# Fitting an antibody to a DUF3906 protein

How can an antibody grip a surface that mixes exposed backbone, hydrophobic side chains and charges of both signs? That is the problem posed by the helix, strands and loops of this site on a DUF3906 domain-containing protein from Bacillales.

Target sequence: MSDASDTKETFLYRVEAELQDGRLLTVIVAAYSDQQAFHHAENHLLRHTVAPPRIDSLSLVEKKPFRRGAGYVIETAKEGF

Starting antibody Fv: VH: EVQLVESGGGLVQPDGSLRLSCAVSGYTIDDDFWMNWIRQTPGKGLEWVASVPGRTYFAYNPSVKGRITISRDGSKNTFYLQMNSLRAEDTAVYYCAKTLSSGETYPFEVWGQGTLVTVSS VL: DIQLTQSPSSLSASVGDRVTITCRASKSLSDFDSEAINWYQQKPGRAPKLLIYANSNRESGVPSRFSGSGSGTDFTLTISSLQPEDFATYYCQQAMHFPPTFGQGTKVEIK

Computed backbone of the complex, before any changes:
Amino acid sequence: MSDASDTKETFLYRVEAELQDGRLLTVIVAAYSDQQAFHHAENHLLRHTVAPPRIDSLSLVEKKPFRRGAGYVIETAKEGF
Amino acid sequence: EVQLVESGGGLVQPDGSLRLSCAVSGYTIDDDFWMNWIRQTPGKGLEWVASVPGRTYFAYNPSVKGRITISRDGSKNTFYLQMNSLRAEDTAVYYCAKTLSSGETYPFEVWGQGTLVTVSS
Amino acid sequence: DIQLTQSPSSLSASVGDRVTITCRASKSLSDFDSEAINWYQQKPGRAPKLLIYANSNRESGVPSRFSGSGSGTDFTLTISSLQPEDFATYYCQQAMHFPPTFGQGTKVEIK
Repeated sequence: MSDASDTKETFLYRVEAELQDGRLLTVIVAAYSDQQAFHHAENHLLRHTVAPPRIDSLSLVEKKPFRRGAGYVIETAKEGF
Repeated sequence: EVQLVESGGGLVQPDGSLRLSCAVSGYTIDDDFWMNWIRQTPGKGLEWVASVPGRTYFAYNPSVKGRITISRDGSKNTFYLQMNSLRAEDTAVYYCAKTLSSGETYPFEVWGQGTLVTVSS
Repeated sequence: DIQLTQSPSSLSASVGDRVTITCRASKSLSDFDSEAINWYQQKPGRAPKLLIYANSNRESGVPSRFSGSGSGTDFTLTISSLQPEDFATYYCQQAMHFPPTFGQGTKVEIK
């Protein structure tokens, strides 16, 4: 039992999804690895709508250790401005 | 005994385009094969450029996003780096490098020999 | 971006000397010891070669005279008894924060 990791680092990821319909969606996930983060993001997107969106690509844009107080500022525009 | 061989480097004019190739031997590319492009300038050292962690998963250095696209062709067991709108600061030796499965530290375990890209007027 | 600052930028040493290279991160890289920094050796005209991964793990085939340690912001690579084949530039690298970044390098020369 000596090689089990009790203190594995968790990271906070920001992933951008480009959809076939032209939308750009941001997905925030916590994960132990980049691959896990991409898979989590994809799963969230597939459950996001009644009809699963077609995803052209997922891009990792931010990553850092997930510690108390970690977060991201996401700039958005009000509709119509 | 995975081996990586870059090609496609050369002299290109500013604002030009170039496509680099990274041929993989000793392993058939699958979705767990993480390829990276890393470049090196004589005075500035090493800079990570981009990764393809999966078939439709990408990561780009913000300094090159919008000008550089990484892709793969599994039928040719090859990865590509498409570079557009080239500038003098893109002059470098470009390496492809394999990391093991994703992890906290991204150890670049296997490297190609590098291919030189020179952007000059 | 995380800046990694290596010290010294260059050094001259004799065969048999103990050499220590430091890598300082602009932010703490991990609350958990020994899993933040990789070290590479690069000889002129060659690609970098992975020496140490996750602070202290030697890559297969790397001589035991190479060791790594550190945590937080301060990391070291030590060569316990410098050999003629150890003339190279050494780089540290992190991927705990996006994007992955490298130190500027430390050139090791023989006196």

All structures and binding outcomes here are computed predictions, with no assay behind them. Numbering runs sequentially along each chain. Binder residues are marked VH or VL; unmarked residues belong to the target. Each variant is made from, and compared with, the incumbent, the best design so far.

## VH S102N and VL L29F

Q: VH Ser102 has no steady target contact, while the VL Leu29 backbone hydrogen-bonds to Arg67. What verdict would you give these edits?

A: Unfavourable; predicted binding goes down, and the starting design stays. Neither new residue makes steady contact, and VL Asp31 stops packing against Arg67. The phenyl ring may disturb CDR-L1, though either edit could be responsible.

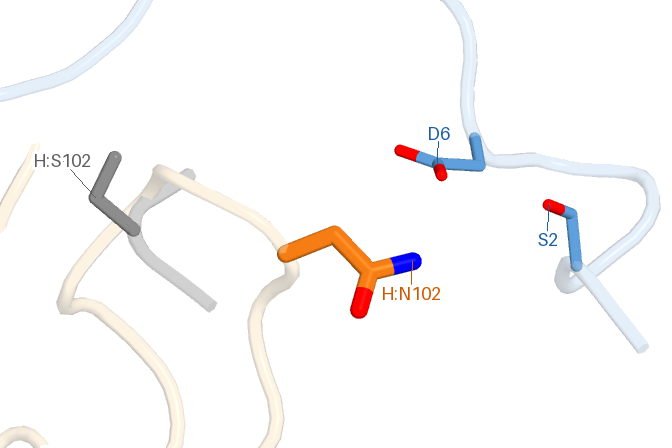
VH S102N near target Ser2 and Asp6, with the old binder overlaid on the new pose (old side chain gray, new orange, target blue). Only one of the repeated predictions is pictured each time, with dashes for its possible hydrogen bonds; the text counts only contacts that most of the models share.

## VL A36Y

Q: VL Ala36, in CDR-L1, has no steady target contact. How would tyrosine change engagement?

A: It greatly weakens predicted engagement and is discarded. The model cannot place the binder reliably. With no direct contact to lose, crowding by the large ring is a plausible cause.

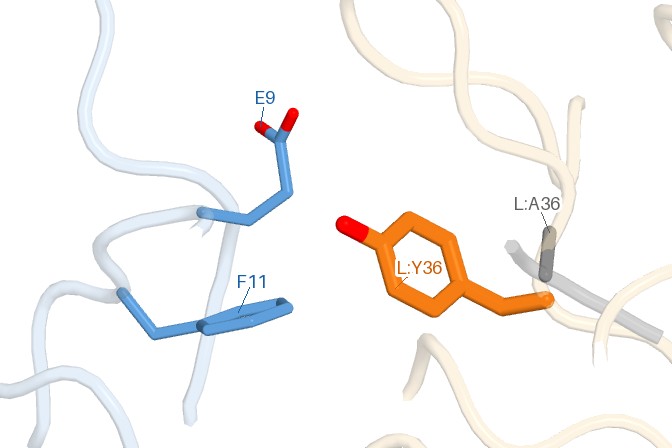
VL A36Y with target Glu9 and Phe11.

## VL L29M

Q: VL Leu29 meets Arg67 through its backbone. Judge the methionine variant: does binding drop?

A: Yes, predicted binding drops sharply, so leucine stays. VL Met29 only grazes Arg67, and VL Asp31 loses both its packing and its salt bridge there. Since phenylalanine also loosens this contact, leucine's shape probably helps position the loop.

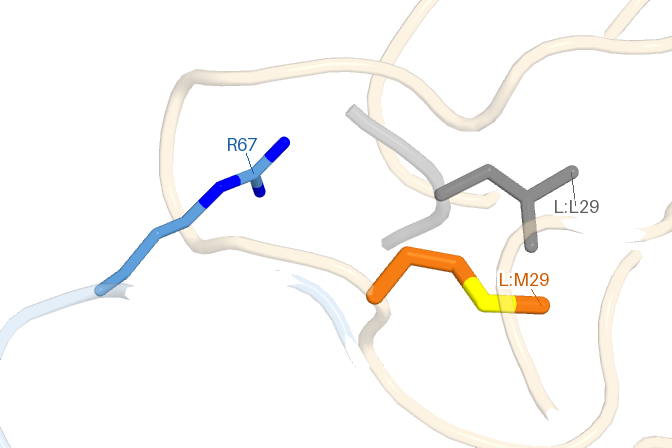
VL L29M with target Arg67.

## VH Y106N

Q: VH Tyr106, in CDR-H3, packs against Asp34 and hydrogen-bonds to it. What does asparagine do to binding?

A: It enhances predicted binding, making this variant the incumbent. VH Asn106 keeps the hydrogen bond without the packing, and the VH Pro53 backbone gains a bond to Gln35. A compact, neutral donor may let the binder sit more comfortably against the helix.

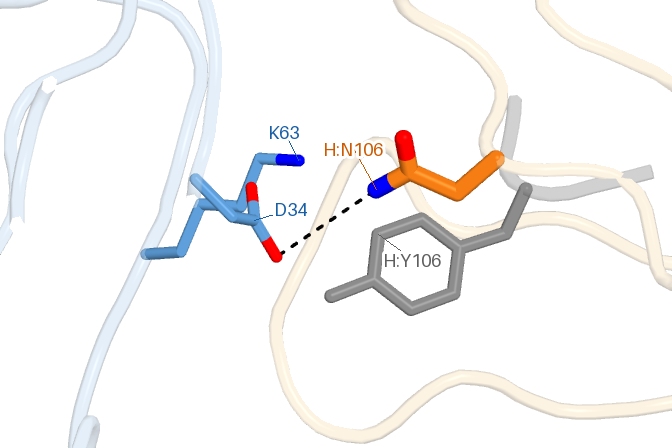
VH Y106N with target Asp34 and Lys63.

## VH Y57E, F58M, A59T and VL F98L

Q: VH Tyr57 contacts Phe38, His39, Glu42 and Leu58. VH Phe58 packs on Ser57 and pairs backbones with Leu58 and Leu60; VH Ala59 grazes Leu60. VL Phe98 lies along Leu60 to Lys63. Are these edits a help, a hindrance or neither?

A: A major predicted hindrance, and none is kept. No dependable pose emerges. Removing three aromatic rings and introducing an acid near Glu42 could each contribute.

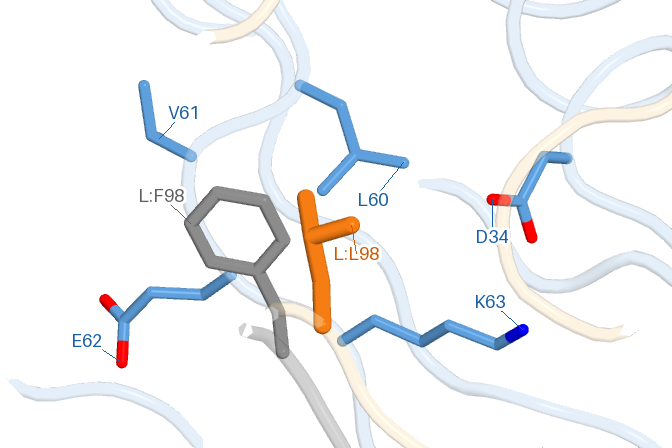
VL F98L, overlaid on the earlier pose, with target Asp34 and Leu60 to Lys63.

## VH T56I, E104L and VL D31Q, F98H

Q: VH Thr56 pairs backbones with Leu58, and VH Glu104 brushes Lys8 and Glu9. VL Asp31 forms a salt bridge with Arg67, and VL Phe98 covers Leu60 to Lys63. What is your verdict?

A: Strongly unfavourable; predicted binding goes down and the incumbent stands. The binder's placement is uncertain. Losing the salt bridge or making the ring more polar might matter, but the edits cannot be separated.

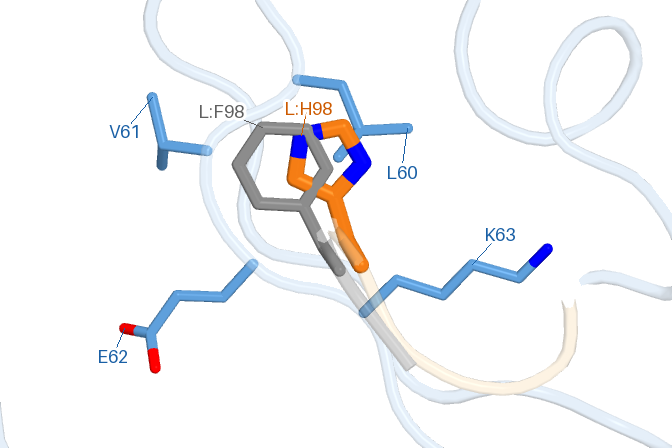
VL F98H, overlaid on the earlier pose, with target Leu60 to Lys63.

## VH T56I and E104R

Q: VH Thr56 has its backbone bond to Leu58, while VH Glu104 sits loosely beside Lys8 and Glu9. How would this pair change engagement?

A: It strengthens predicted engagement, and both edits carry forward. VH Ile56 keeps the backbone bond and adds packing on Ile55. VH Arg104 packs against Glu9 and Phe11 and hydrogen-bonds to the backbones of Glu9 and Tyr32. Added hydrophobic surface and a long, positive donor both seem suitable, though their shares are unknown.

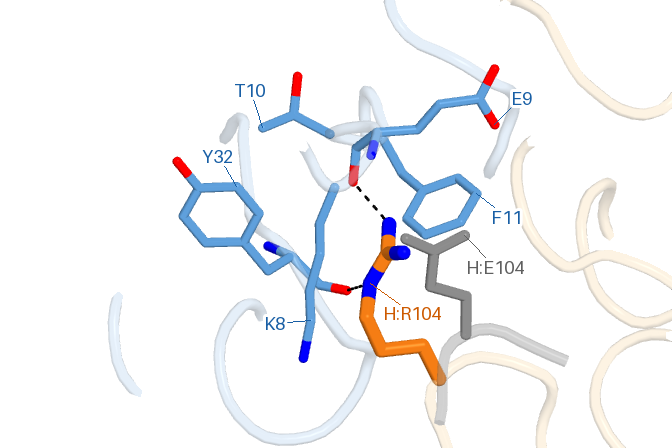
VH E104R with target Lys8 to Phe11 and Tyr32.

## VL A95T

Q: The VL Ala95 backbone hydrogen-bonds to Lys63. Does binding drop with threonine?

A: No, predicted binding holds steady, and alanine stays. The bond survives, although VH Arg104 stops packing on Glu9. This position seems to contribute mainly backbone.

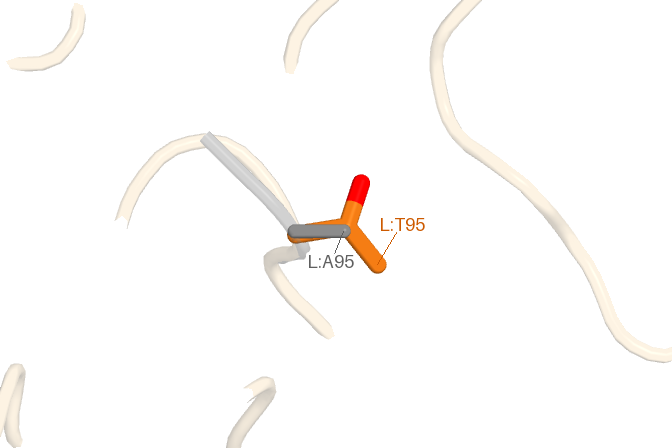
VL A95T, with no target residue close enough to draw.

## VH F58H and VL F32M, M96Y, F98Y

Q: VH Phe58 and VL Phe98 lie along the target strand, VL Phe32 touches Ala4, and VL Met96 touches Phe11. Explain what these edits do to binding.

A: They impair predicted binding and are dropped. Both strand contacts persist, VL Met32 reaches Thr7 and Glu9, and VL Tyr96 packs on Glu9 and Phe11. CDR-L1 gains further polar bonds, while VH Arg104 loses its Glu9 packing. These contacts do not explain the decline.

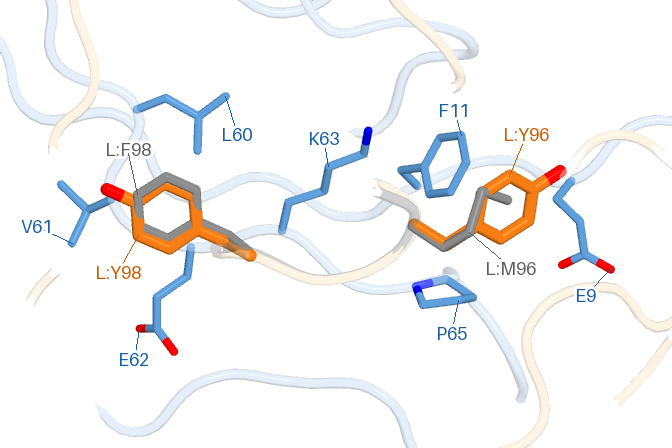
VL F98Y and M96Y with target Glu9, Phe11, Leu60 to Lys63 and Pro65.

## VH P53L and N106D

Q: VH Pro53 packs on Phe38 and bonds to Gln35 through its backbone; VH Asn106 bonds to Asp34. Help, hindrance or neither?

A: Neither, really, by prediction; the incumbent remains. VH Leu53 packs on Gln35, while VH Asp106 has no steady contact, perhaps repelled by Asp34. VH Trp34 shifts from Gln35 to Phe38, VH Ile56 gains Asp56, and VH Arg104 loses Glu9. Gains and losses may cancel.

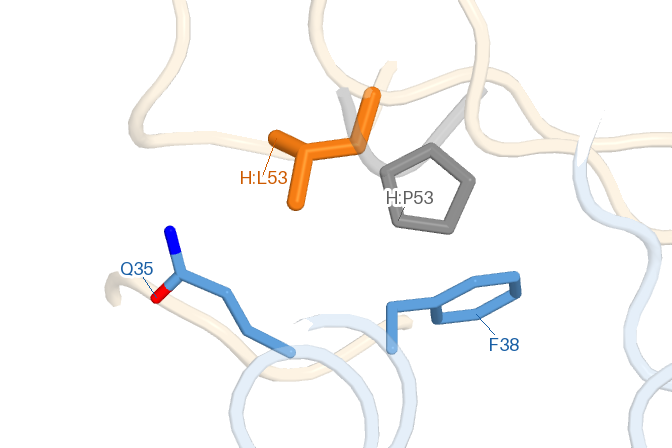
VH P53L with target Gln35 and Phe38.

## VH Y57L

Q: VH Tyr57 packs on Phe38, His39 and Leu58 and hydrogen-bonds to Glu42. What verdict would you give leucine?

A: Strongly unfavourable; predicted binding falls, so tyrosine stays. The pose shifts, with VH Leu57 packing on Glu42, Ile55 and Leu58. Backbone pairing breaks between VH Ile56 and Leu58, and between VH Phe58 and Leu60. New bonds to Glu42 do not compensate. Tyrosine's ring and hydroxyl probably anchor CDR-H2 between helix and strand.

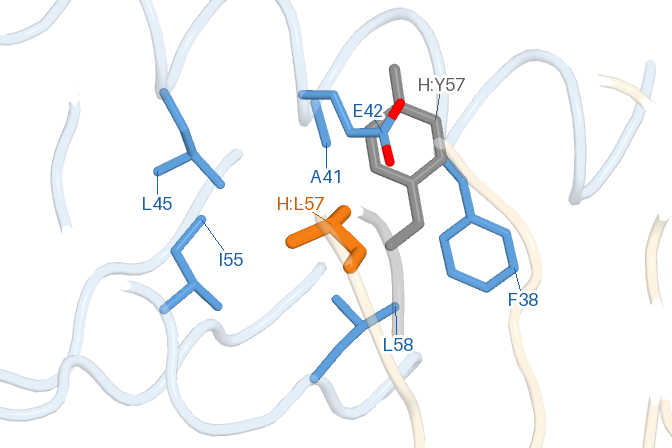
VH Y57L, with the old binder overlaid on the new pose, near target Phe38, Glu42, Ile55 and Leu58.

## VL M96I

Q: VL Met96, in CDR-L3, packs against Phe11. How would isoleucine change engagement?

A: It leaves predicted engagement essentially unchanged, and methionine stays. VL Ile96 keeps Phe11 and adds Pro65, suggesting that either medium-sized hydrophobic side chain serves.

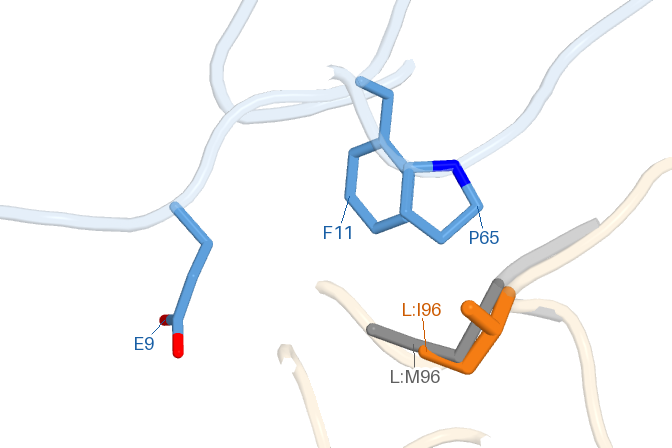
VL M96I with target Glu9, Phe11 and Pro65.

## VH Y57K and VL S28Y

Q: VH Tyr57 spans Phe38, His39, Glu42 and Leu58, while VL Ser28 just reaches Arg67. Judge this variant: does binding drop?

A: Yes, predicted binding drops steeply, and both edits are discarded. No trustworthy pose results. Lysine could in principle pair with Glu42, but lacks the flat packing surface. The VL edit may also contribute.

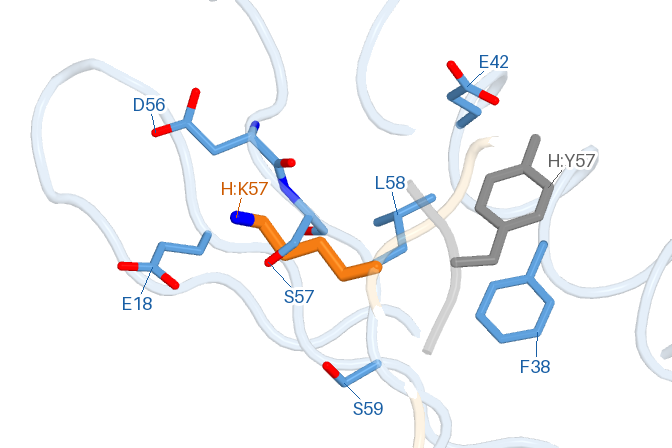
VH Y57K, overlaid on the earlier pose, near target Phe38, Glu42 and Asp56 to Ser59.

## VL S34R and F98P

Q: VL Ser34 brushes Glu9. VL Phe98 packs along Leu60 to Lys63 and pairs backbones with Lys63. What do these edits do to binding?

A: They severely impair predicted binding, so the incumbent stands. The model settles on no convincing complex. Proline lacks both the aromatic ring and a backbone NH, making it a likely culprit, though arginine is not tested alone.

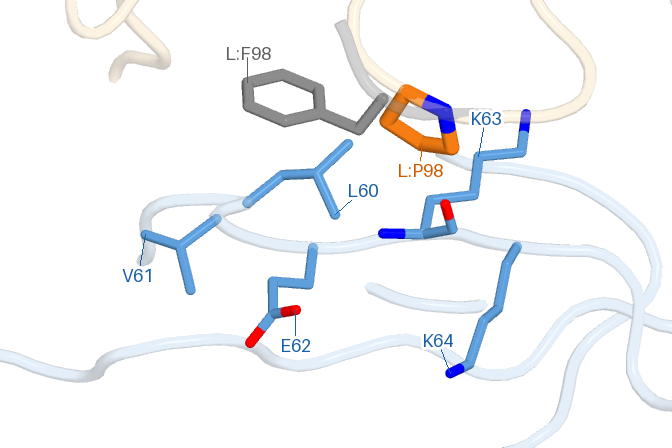
VL F98P, overlaid on the earlier pose, with target Leu60 to Lys64.

## VH W34F, P53L and VL D31N, F32D

Q: VH Trp34 packs on Asp34 and Gln35, and VH Pro53 contacts Gln35 and Phe38. VL Asp31 forms a salt bridge with Arg67 and a backbone bond to Glu9, whose like charge lies close. VL Phe32 touches Ala4. Help, hindrance or neither?

A: A predicted help, and all four edits enter the incumbent. VH Phe34 keeps Asp34, VH Leu53 packs on Gln35, VH Asp32 gains a bond to Gln35, and VH Ile56 adds Asp56. VL Asp32 has no steady contact. VL Asn31 packs against and hydrogen-bonds to both Glu9 and Arg67. A neutral amide plausibly suits these opposite charges, but no edit can claim sole credit.

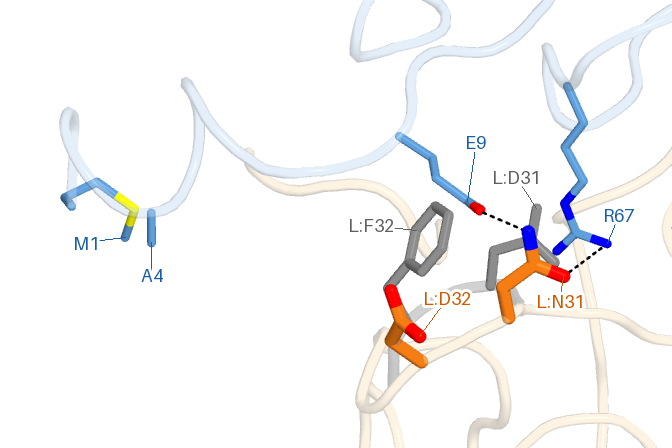
VL D31N and F32D with target Met1, Ala4, Glu9 and Arg67.

## VH D32E, Y57F, F58L and N106D

Q: VH Asp32 bonds to Gln35, VH Tyr57 to Glu42, and VH Asn106 to Asp34. VH Phe58 packs on Ser57 and pairs with the strand. What is your verdict?

A: Unfavourable; predicted binding goes down, and nothing is kept. VH Glu32 retains its bond. VH Phe57 still packs but cannot bond to Glu42, and VH Leu58 keeps the pairing but loses Ser57. VH Asp106 gains a salt bridge with Lys63 while sitting near the like-charged Asp34. VH Arg104 loses its Glu9 bond and Phe11 packing. Several small costs may accumulate.

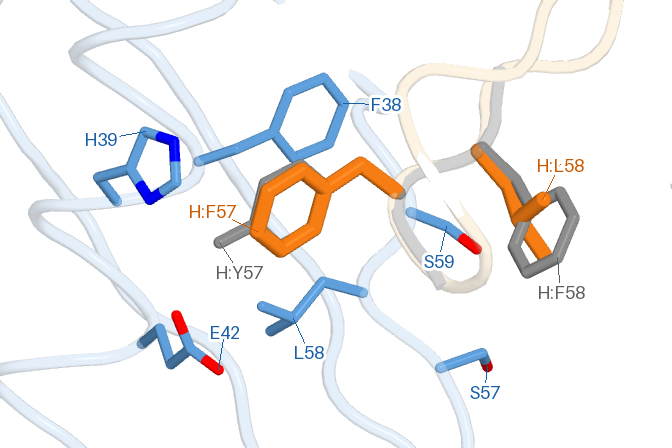
VH Y57F and F58L with target Phe38, His39, Glu42 and Ser57 to Ser59.

## VH F34H, A59L, N106H and VL N31D

Q: VH Phe34 and VH Asn106 contact Asp34, VH Ala59 grazes Leu60, and VL Asn31 links Glu9 and Arg67. How would these edits change engagement?

A: They weaken predicted engagement and are set aside. VH Leu59 gains packing on Phe38 and Leu60, and VH His106 bonds to Asp34 and Lys63. However, VH His34 scarcely reaches Asp34, and VL Asp31 regains its Arg67 salt bridge but loses Glu9. Those losses may outweigh the gains.

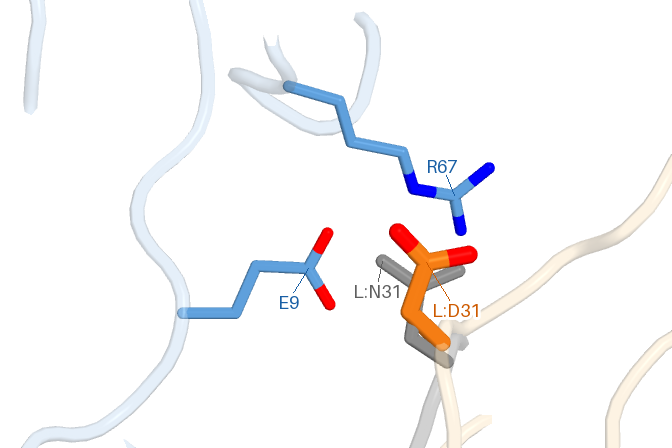
VL N31D with target Glu9 and Arg67.

## VH Y57L and G103D

Q: VH Tyr57 contacts Phe38, His39, Glu42 and Leu58, while VH Gly103 skims Tyr32 and Ser33. Does binding drop with these edits?

A: Yes, predicted binding drops heavily, and the incumbent stays. VH Leu57 keeps Phe38 and Leu58 but loses His39 and Glu42, and VH Asp103 makes no steady contact. Leucine's earlier result alone suggests it could account for the fall.

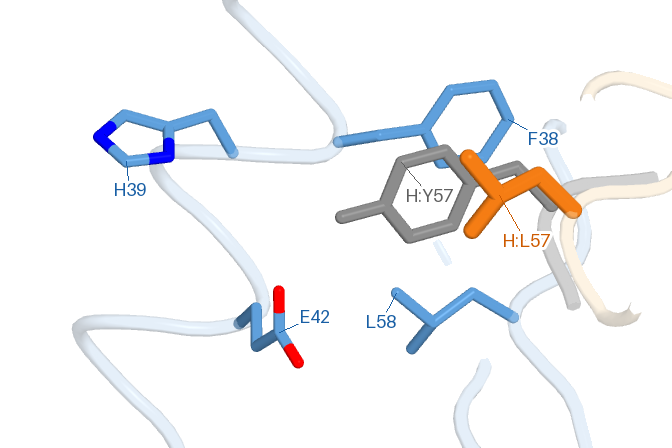
VH Y57L with target Phe38, His39, Glu42 and Leu58.

## The resulting design

The best design carries VH W34F, P53L, T56I, E104R and Y106N, with VL D31N and F32D. It is predicted to bind far better than the start, through a confidently modelled interface.

Final sequences: VH: EVQLVESGGGLVQPDGSLRLSCAVSGYTIDDDFFMNWIRQTPGKGLEWVASVLGRIYFAYNPSVKGRITISRDGSKNTFYLQMNSLRAEDTAVYYCAKTLSSGRTNPFEVWGQGTLVTVSS VL: DIQLTQSPSSLSASVGDRVTITCRASKSLSNDDSEAINWYQQKPGRAPKLLIYANSNRESGVPSRFSGSGSGTDFTLTISSLQPEDFATYYCQQAMHFPPTFGQGTKVEIK

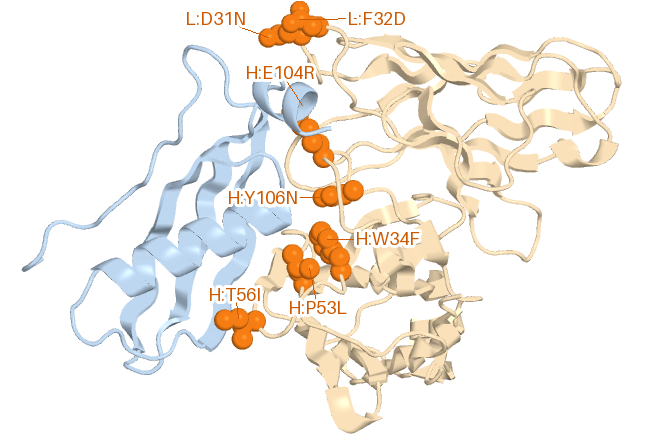
The whole complex, with the target pale blue, the binder pale orange and side chains that differ from the start as orange spheres.

## What this target wants

The predictions favour backbone pairing along the strand from Leu58 to Lys63, supplied by VH Ile56, VH Phe58 and VL Phe98. Keep both phenylalanines, though their replacements are tested only alongside other edits. Keep tyrosine at VH 57, with its ring against Phe38, His39 and Leu58 and its hydroxyl towards Glu42.

Among the charges, the predictions favour neutral amides: VH Asn106 at Asp34, and VL Asn31 between Glu9 and Arg67. The best design also uses long, positive VH Arg104 against Lys8, Glu9, Phe11 and Tyr32, and hydrophobic VH Phe34 and VH Leu53 against the helix. Methionine or isoleucine at VL 96 covers Phe11.

The predictions argue against replacing VL Leu29, putting a bulky ring at VL 36 or breaking the strand pairing, and more tentatively against acids beside Glu9 or Asp34. Extra contacts alone do not guarantee better predicted binding.